The binder covers a patch of methionines and other nonpolar side chains, an adjoining loop and a largely basic flank on its target, a nuclease-associated modular DNA-binding 1 domain-containing protein from Vibrionaceae.

Target sequence: MSELIIGNLTFATRTEAARHFGINPKLVTERMTKRGWTLEQALELKPSPSRVYAKKVVLNGVEYKSMHQAAKELGVAQSTLMNRIKTGITVEEALLGSYVKS

Starting minibinder, 74 residues: SNHYVPPGSMVTEEDLEEKMDELSTANLAHEKAKAAGDGTAIIRAFARVLSIVSDLEDLFARGERDKAEEAANQ

Backbone model:
């Protein structure tokens, strides 16, 4: 690696770029080599490939960036969520279940 | 960097995010097919939803199996 160009900035190494943007250098490398992300995506300066197309989830007027984030914040167990979705209901219904009645 | 490569076996949060985003998108397509009343599209969209759920269940099971194997090796 001789040079890395990010906008108008140039860095000698991925580690230098990661430190500048406050991201763990090992995570940056893993994202690029294992996931095929661009440097800007690995540095969290642009959305990851799946996040570019992801639909936000809105539940009772609260917006979540993703289904995964919503499940984590609502404390919905993974197995519970999967079983609900298998019945053919929406993501919103699966995340809320009988938890929220009003 | 050198040739040290730690064993990669844990399901990462990025892996889960990617697959969960696929599920959300497939679920929306299923809803659109139902709204359109297109029976063939409904069947195909739901089949894709179930396929993604199976992949997620497999990812979850692999994580639990790795934890159990680690504990058993104590």
């Amino acid at each position: 690696m001789s040079e890395l160009i990010i906008g108008n900035l140039t860095f000698a190494t991925r580690t230098e770029a990661a430190r500048h943007f406050g991201i763990n250098p090992k995570l940056v490398t893993e994202r690029m080599t294992k996931r095929g992300w661009t440097l800007e995506q690995a540095l969290e300066l642009k959305p990851s490939p799946s996040r570019v197309y992801a639909k936000k989830v809105v539940l009772n007027g609260v917006e979540y960036k993703s289904m995964h984030q919503a499940a984590k914040e609502l404390g919905v167990a993974q197995s519970t969520l999967m079983n609900r979705i298998k019945t053919g209901i929406t993501v919103e219904e699966a995340l809320l279940g009988s938890y929220v009645k009003s | 960097s050198n040739h040290y490569v730690p064993p990669g076996s844990m399901v990462t949060e990025e892996d889960l995010e990617e697959k969960m985003d696929e599920l959300s998108t497939a679920n929306l397509a299923h809803e659109k097919a139902k709204a359109a009343g297109d029976g063939t599209a409904i069947i195909r969209a739901f089949a894709r939803v179930l396929s993604i759920v199976s992949d997620l269940e497999d990812l979850f099971a692999r994580g639990e199996r790795d934890k159990a194997e680690e504990a058993a090796n104590q």

Every structure and binding outcome here was predicted, and none was measured.

At the start, binder helix 1 laid Met20 and Leu23 against the patch around target Met67, Met82 and Ile85, while its acidic residues paired with target Arg35, Arg51 and Lys72. Helix 2 mainly covered target Met82 and Lys86. Each candidate was made from the best design so far and compared with it.

## Candidate 1

Glu17→Lys with Asn27→Met appeared in the model to impair binding severely. On helix 1, Glu17 had formed a salt bridge with target Arg51, and Asn27 had hydrogen-bonded to the target backbone at Ile89 and Val91. The variant could not be placed reliably. Lysine facing arginine suggests repulsion, but neither mutation was tested alone.

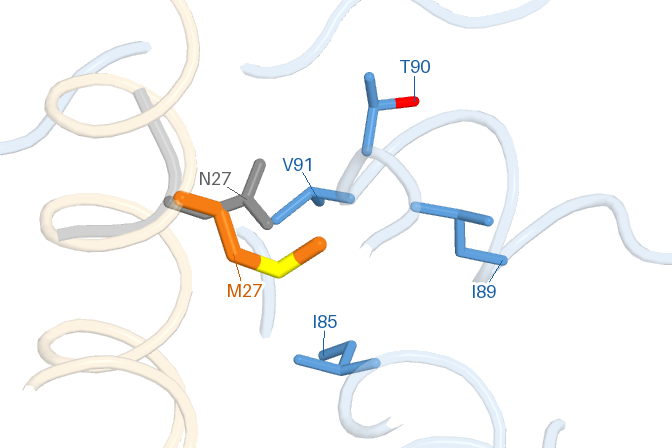
Asn27→Met is overlaid on the earlier pose, with the old side chain gray, the new one orange and target Ile85, Ile89, Thr90 and Val91 blue. Here and below, any dashes link polar atoms that lie close in one sampled model; the description keeps to bonds found in a majority of the models.

## Candidate 2

According to the prediction, Glu13→Asn with Glu17→His made the binder far worse at holding the target. These helix 1 glutamates had both touched target His68 and had paired with Lys72 and Arg51, respectively. No dependable complex emerged, perhaps because largely neutral side chains complement this basic flank poorly.

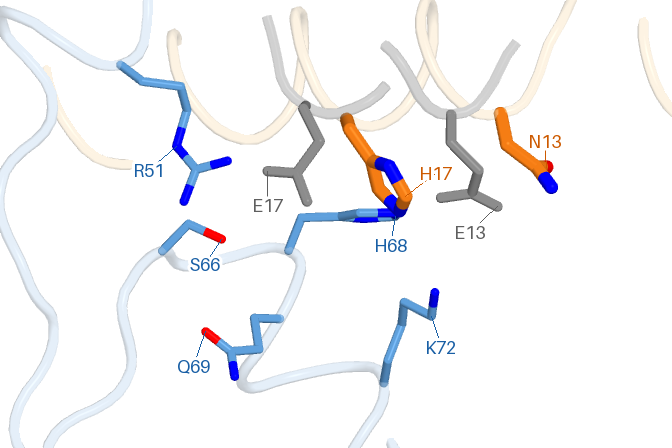
Glu13→Asn and Glu17→His are superimposed on the earlier pose near target Arg51, Ser66, His68 and Lys72.

## Candidate 3

Given Leu16→Tyr and Glu18→Gln, the binder was expected to bind much more weakly. In helix 1, Leu16 had rested on target His68, and Glu18 had hydrogen-bonded to target Ser50. A bulkier ring or a lost charge could be responsible, but the new pose was too uncertain to tell.

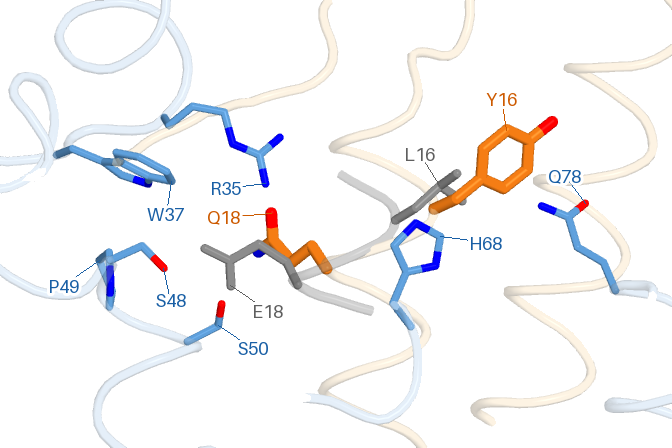
Leu16→Tyr and Glu18→Gln are laid onto the earlier pose beside target Arg35, Ser50 and His68.

## Candidate 4

His30→Leu with Glu31→Gln rendered the design a far less potent binder in the model. Toward the end of helix 1, the original residues had leaned on the target loop at Gly88 and Thr90. The variant had no trustworthy placement, and those old contacts do not explain so large a loss.

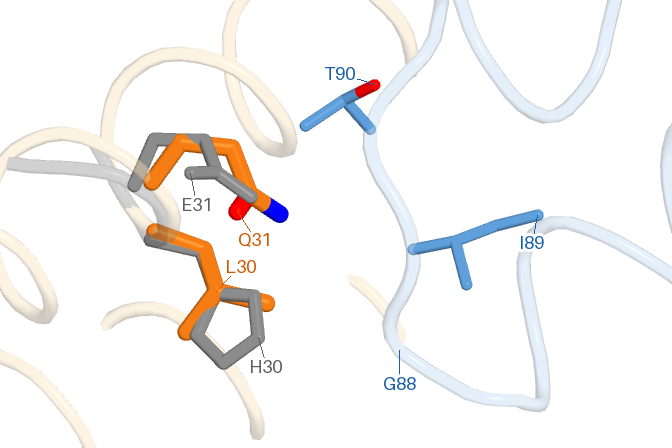
His30→Leu and Glu31→Gln appear on the earlier pose next to target Gly88, Ile89 and Thr90.

## Candidate 5

With Glu18→Ser and Val53→Phe, predicted affinity fell sharply. Binder Glu18 had reached target Ser50, while Val53 on helix 2 had sat against target Met82 and Lys86. Serine may have been too short or phenylalanine too large, though no reliable structure was available to check.

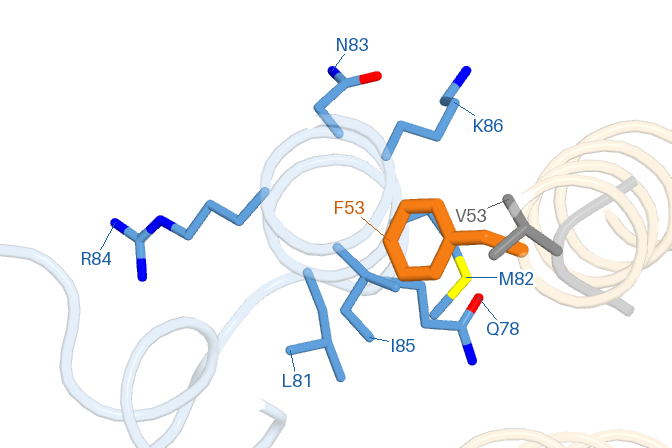
Val53→Phe is overlaid on the earlier pose among target Met82, Ile85 and Lys86.

## Candidate 6

For Asn27→Gln with Phe60→Lys, the computed consequence was a large loss in binding. The binder found no convincing position. Glutamine extends the amide that had bonded to the target backbone, and lysine puts a charge where a helix 2 ring had covered target Gln78 and Met82. Either could have spoiled the fit, and the starting design remained the best so far.

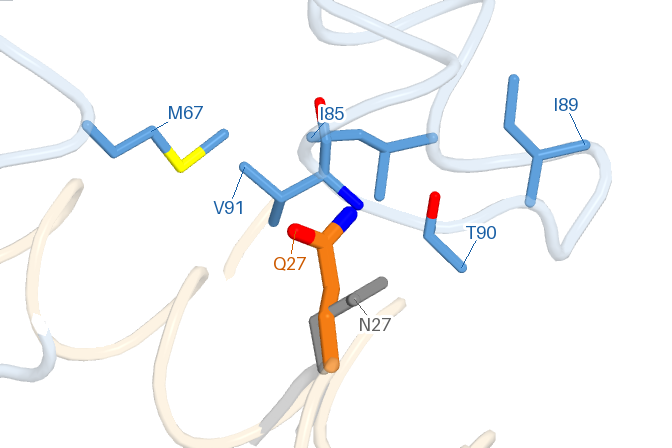
Asn27→Gln is placed on the earlier pose near target Met67, Ile85, Ile89 and Val91.

## Candidate 7

Modeled next were Asn27→Leu and Glu70→Tyr, which appeared to enhance binding. Binder Leu27 gave up the backbone hydrogen bonds and nestled against target Met67, Ile85 and Val91. Elsewhere, binder Met10 and Asp15 gained contacts with target Arg35.

Position 70 on helix 2 had no consistent target contact before or after, so better nonpolar packing at 27 is a plausible explanation, although it was not isolated. Both mutations were carried forward.

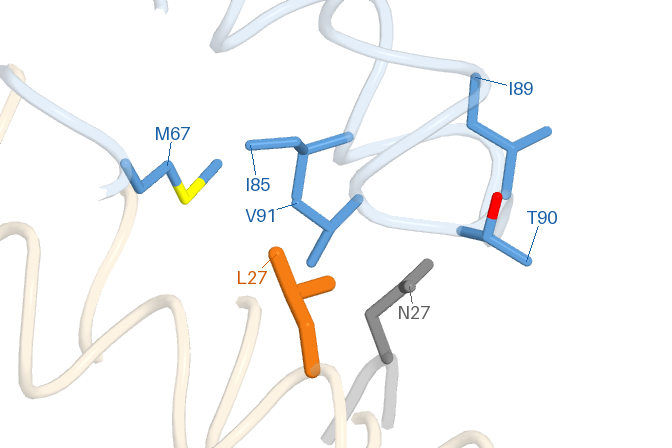
Asn27→Leu is shown with target Met67, Ile85, Ile89 and Val91.

## Candidate 8

Ser24→Trp with Val53→Leu was predicted to make the binder worse at holding the target. On helix 1, Ser24 had touched target Met67. Tryptophan also reached Val57 and Val91 and hydrogen-bonded to the target backbone at Lys55 and Lys56, while binder Leu53 added target Ile85.

Farther away, binder Met10 and Asp15 lost contacts with target Arg35. The extra bulk may have changed how the binder sat, offsetting the local gains.

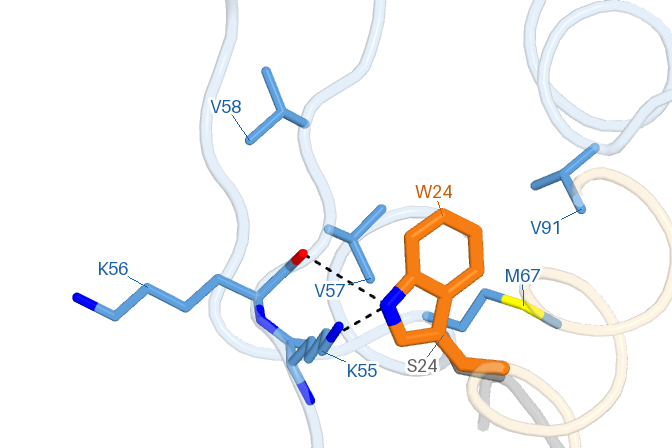
Ser24→Trp is drawn beside target Lys55, Lys56, Val57, Met67 and Val91.

## Candidate 9

A binder given Leu28→Gln and Val53→Lys was expected to bind far worse. Leu28 on helix 1 had lain against target Lys55, which glutamine only grazed. Binder Lys53 hydrogen-bonded to the backbone of target Ile85 but lost valine's packing against Met82 and Lys86. Reduced nonpolar contact and a positive charge near target Lys86 could both have contributed.

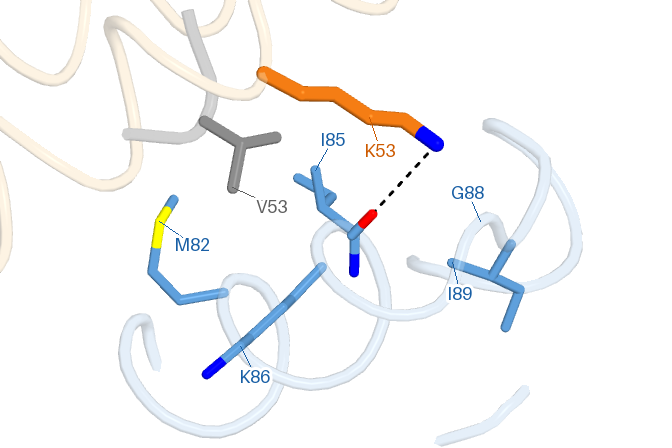
Val53→Lys appears with target Met82, Ile85 and Lys86.

## Candidate 10

Leu27→Ser with Glu31→Pro left the binder much less potent at binding in the prediction. No credible pose remained. Serine is a poor substitute for leucine against target Met67, Ile85 and Val91. Proline, which lacks a backbone amide hydrogen, may also have distorted helix 1 where Glu31 had met target Thr90.

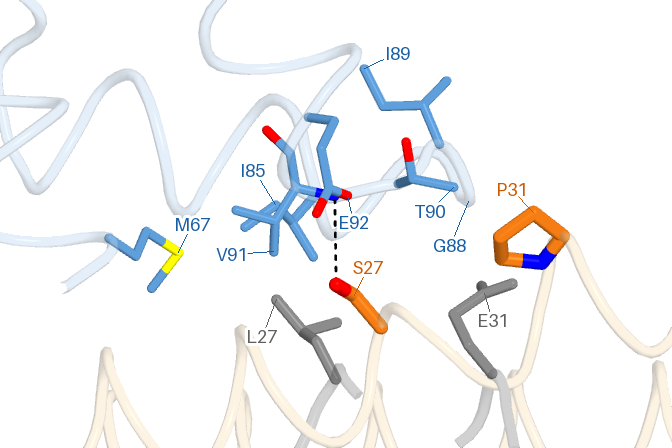
Leu27→Ser and Glu31→Pro are shown near target Met67, Ile85, Thr90 and Val91.

## Candidate 11

With Ser24→His and Phe60→Tyr, computed affinity rose above that of the best design so far. Binder His24 kept serine's contact with target Met67 and added Lys55 and Val91. Binder Tyr60 stayed on target Gln78, though it no longer packed against Met82.

A medium-sized ring at 24 may fill space that serine left open without tryptophan's bulk, but the gain belongs to the pair. Both mutations were kept.

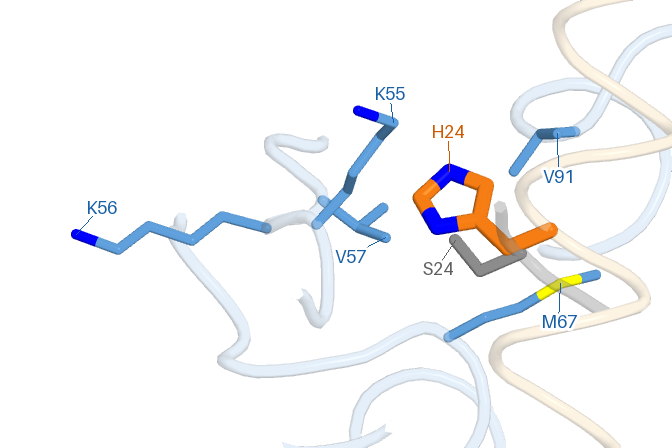
Ser24→His is drawn among target Lys55, Val57, Met67 and Val91.

## Candidate 12

Val53→Phe with Tyr60→Gln brought a large predicted loss in complex formation. Binder Phe53 added target Ile85 to valine's contacts, whereas Gln60 merely brushed target Gln78, where tyrosine had rested. On helix 1, Glu13 lost its salt bridge to target Lys72, and Glu17 its hydrogen bond to target Ser66. Redistributing bulk along helix 2 may have disturbed the neighboring helix.

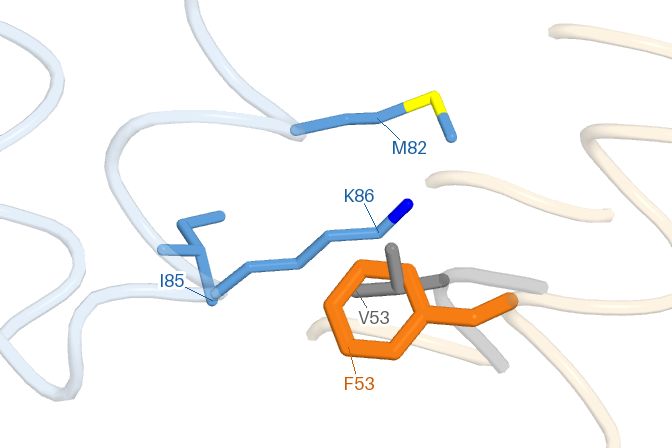
Val53→Phe is shown against target Met82, Ile85 and Lys86.

## Candidate 13

When Ser9→Glu and Asp66→Glu were modeled, binding appeared to improve. The local contacts do not explain why. In the binder's opening loop, Ser9 had hardly reached the target, and Glu9 lay near the like-charged target Glu30. Position 66 on helix 2 made no lasting contact in either form.

The pose shifted, however, and binder Asp21 gained a salt bridge and backbone-mediated hydrogen bonds with target Lys55, which may account for the gain. Both mutations were carried forward.

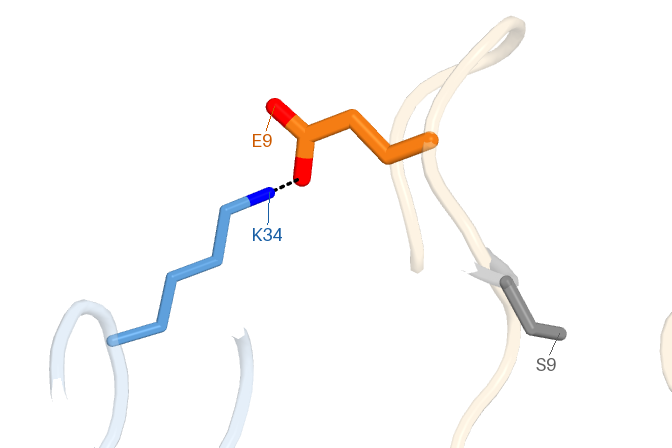
Ser9→Glu is shown with target Lys34, with the old binder laid onto the new pose.

## Candidate 14

By the prediction, Leu27→Arg with Glu31→Leu weakened the binder's hold. Binder Arg27 hydrogen-bonded to the target backbone at Gly88 and Ile89 but left Met67 and Ile85. Binder Leu31 stayed on target Thr90 without glutamate's bond to the Val91 backbone, and binder His30 and Lys34 lost contacts with target Gly88. The new polar bonds apparently did not repay these losses.

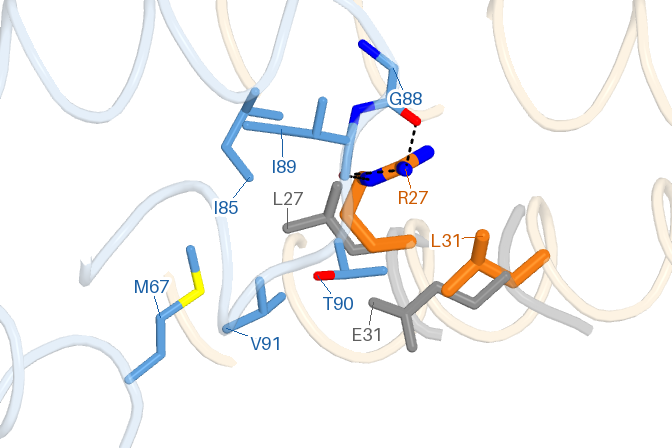
Leu27→Arg and Glu31→Leu appear beside target Met67, Ile85, Gly88, Thr90 and Val91.

## Candidate 15

Given His24→Thr and Tyr60→Phe, the design was expected to bind less well. Binder Thr24 only skimmed target Lys55 and Met67, where histidine had packed. The pose moved, and binder Asp21 lost hydrogen bonds to target Lys55. Both rings at 60 contacted target Gln78 and Met82 here, which points tentatively to the smaller residue at 24.

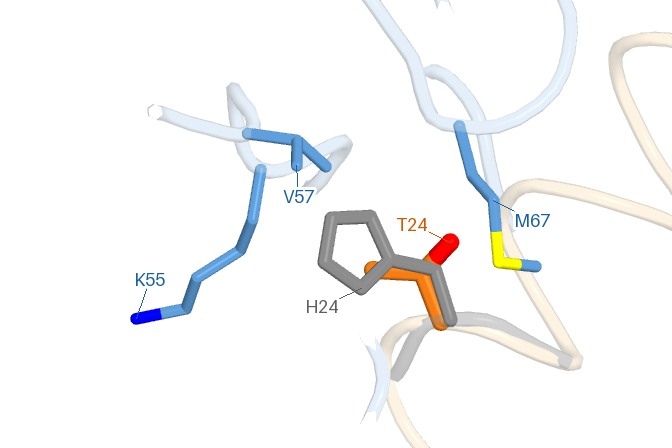
His24→Thr is drawn near target Lys55, Val57 and Met67, with the old binder superimposed on the new pose.

## Candidate 16

Asp21→Leu with Tyr70→Phe rendered modeled binding far weaker. The variant's placement was unresolved. Leucine cannot reproduce the salt bridge from Asp21 on helix 1 to target Lys55, whereas binder Tyr70 had only grazed target Asn24 and Pro25. Losing the aspartate therefore seems the likelier cause, though it was not tested separately.

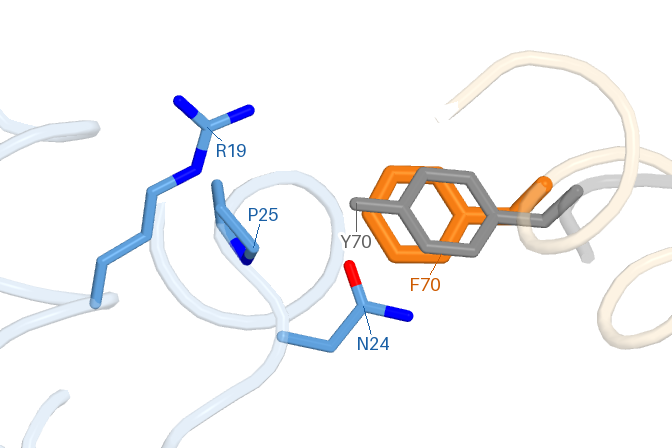
Tyr70→Phe is overlaid on the earlier pose near target Arg19, Asn24 and Pro25.

## Candidate 17

The predicted result of Met20→Ser with Leu23→Trp was a steep loss in binding. Met20 on helix 1 had spanned target Met67, His68, Leu81 and Met82, a surface serine scarcely reached. Binder Trp23 kept target Ile85 but traded Met82 for Met67 and Val91, and binder Asp21 lost its salt bridge. The larger ring apparently could not make up for the missing methionine.

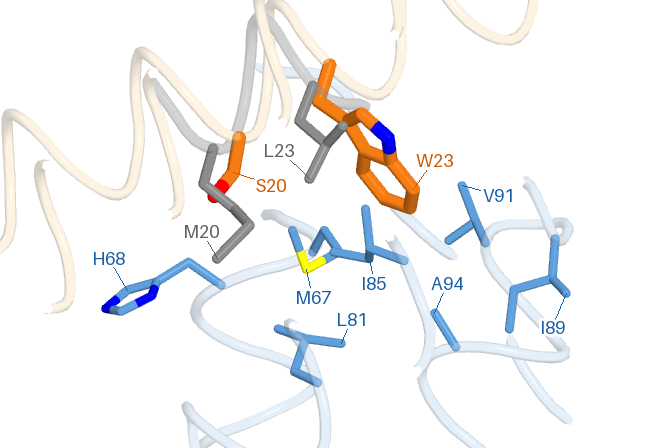
Met20→Ser and Leu23→Trp are shown among target Met67, His68, Leu81, Ile85 and Val91.

## What the predictions favor

The best design overall was candidate 13, predicted to bind far better than the start. It carried Ser9→Glu, Ser24→His, Asn27→Leu, Phe60→Tyr, Asp66→Glu and Glu70→Tyr.

Final sequence: SNHYVPPGEMVTEEDLEEKMDELHTALLAHEKAKAAGDGTAIIRAFARVLSIVSDLEDLYARGEREKAEYAANQ

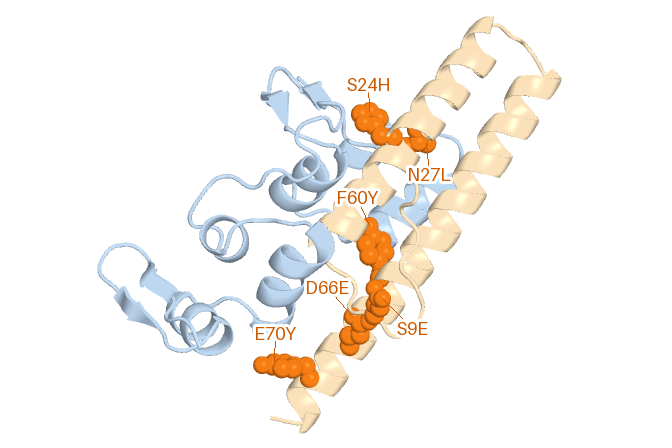
The whole final complex shows the target in pale blue and the binder in pale orange, with side chains that differ from the start as orange spheres.

Because the mutations came in pairs, preferences at single positions are inferences. The predictions favor a nonpolar face on helix 1, with Met20, Leu23 and Leu27 covering target Met67, Met82, Ile85 and Val91, and a medium-sized histidine at binder position 24. On helix 2, they favor a compact valine at 53 and an aromatic ring at 60.

Around that core, they favor acids facing basic residues: binder Glu13 with target Lys72, Asp15 and Glu18 with target Arg35, Asp21 with target Lys55, and Glu57 with target Lys86. They also favor keeping binder Glu17 by target Ser66 and His68, and binder His30, Glu31 and Lys34 along the target's Gly88 to Val91 stretch.

The changes to avoid, according to these predictions, are removing those acids, shrinking binder position 20 or 24, putting tryptophan at 23 or 24, making 27 or 28 polar, enlarging 53 and losing the ring at 60.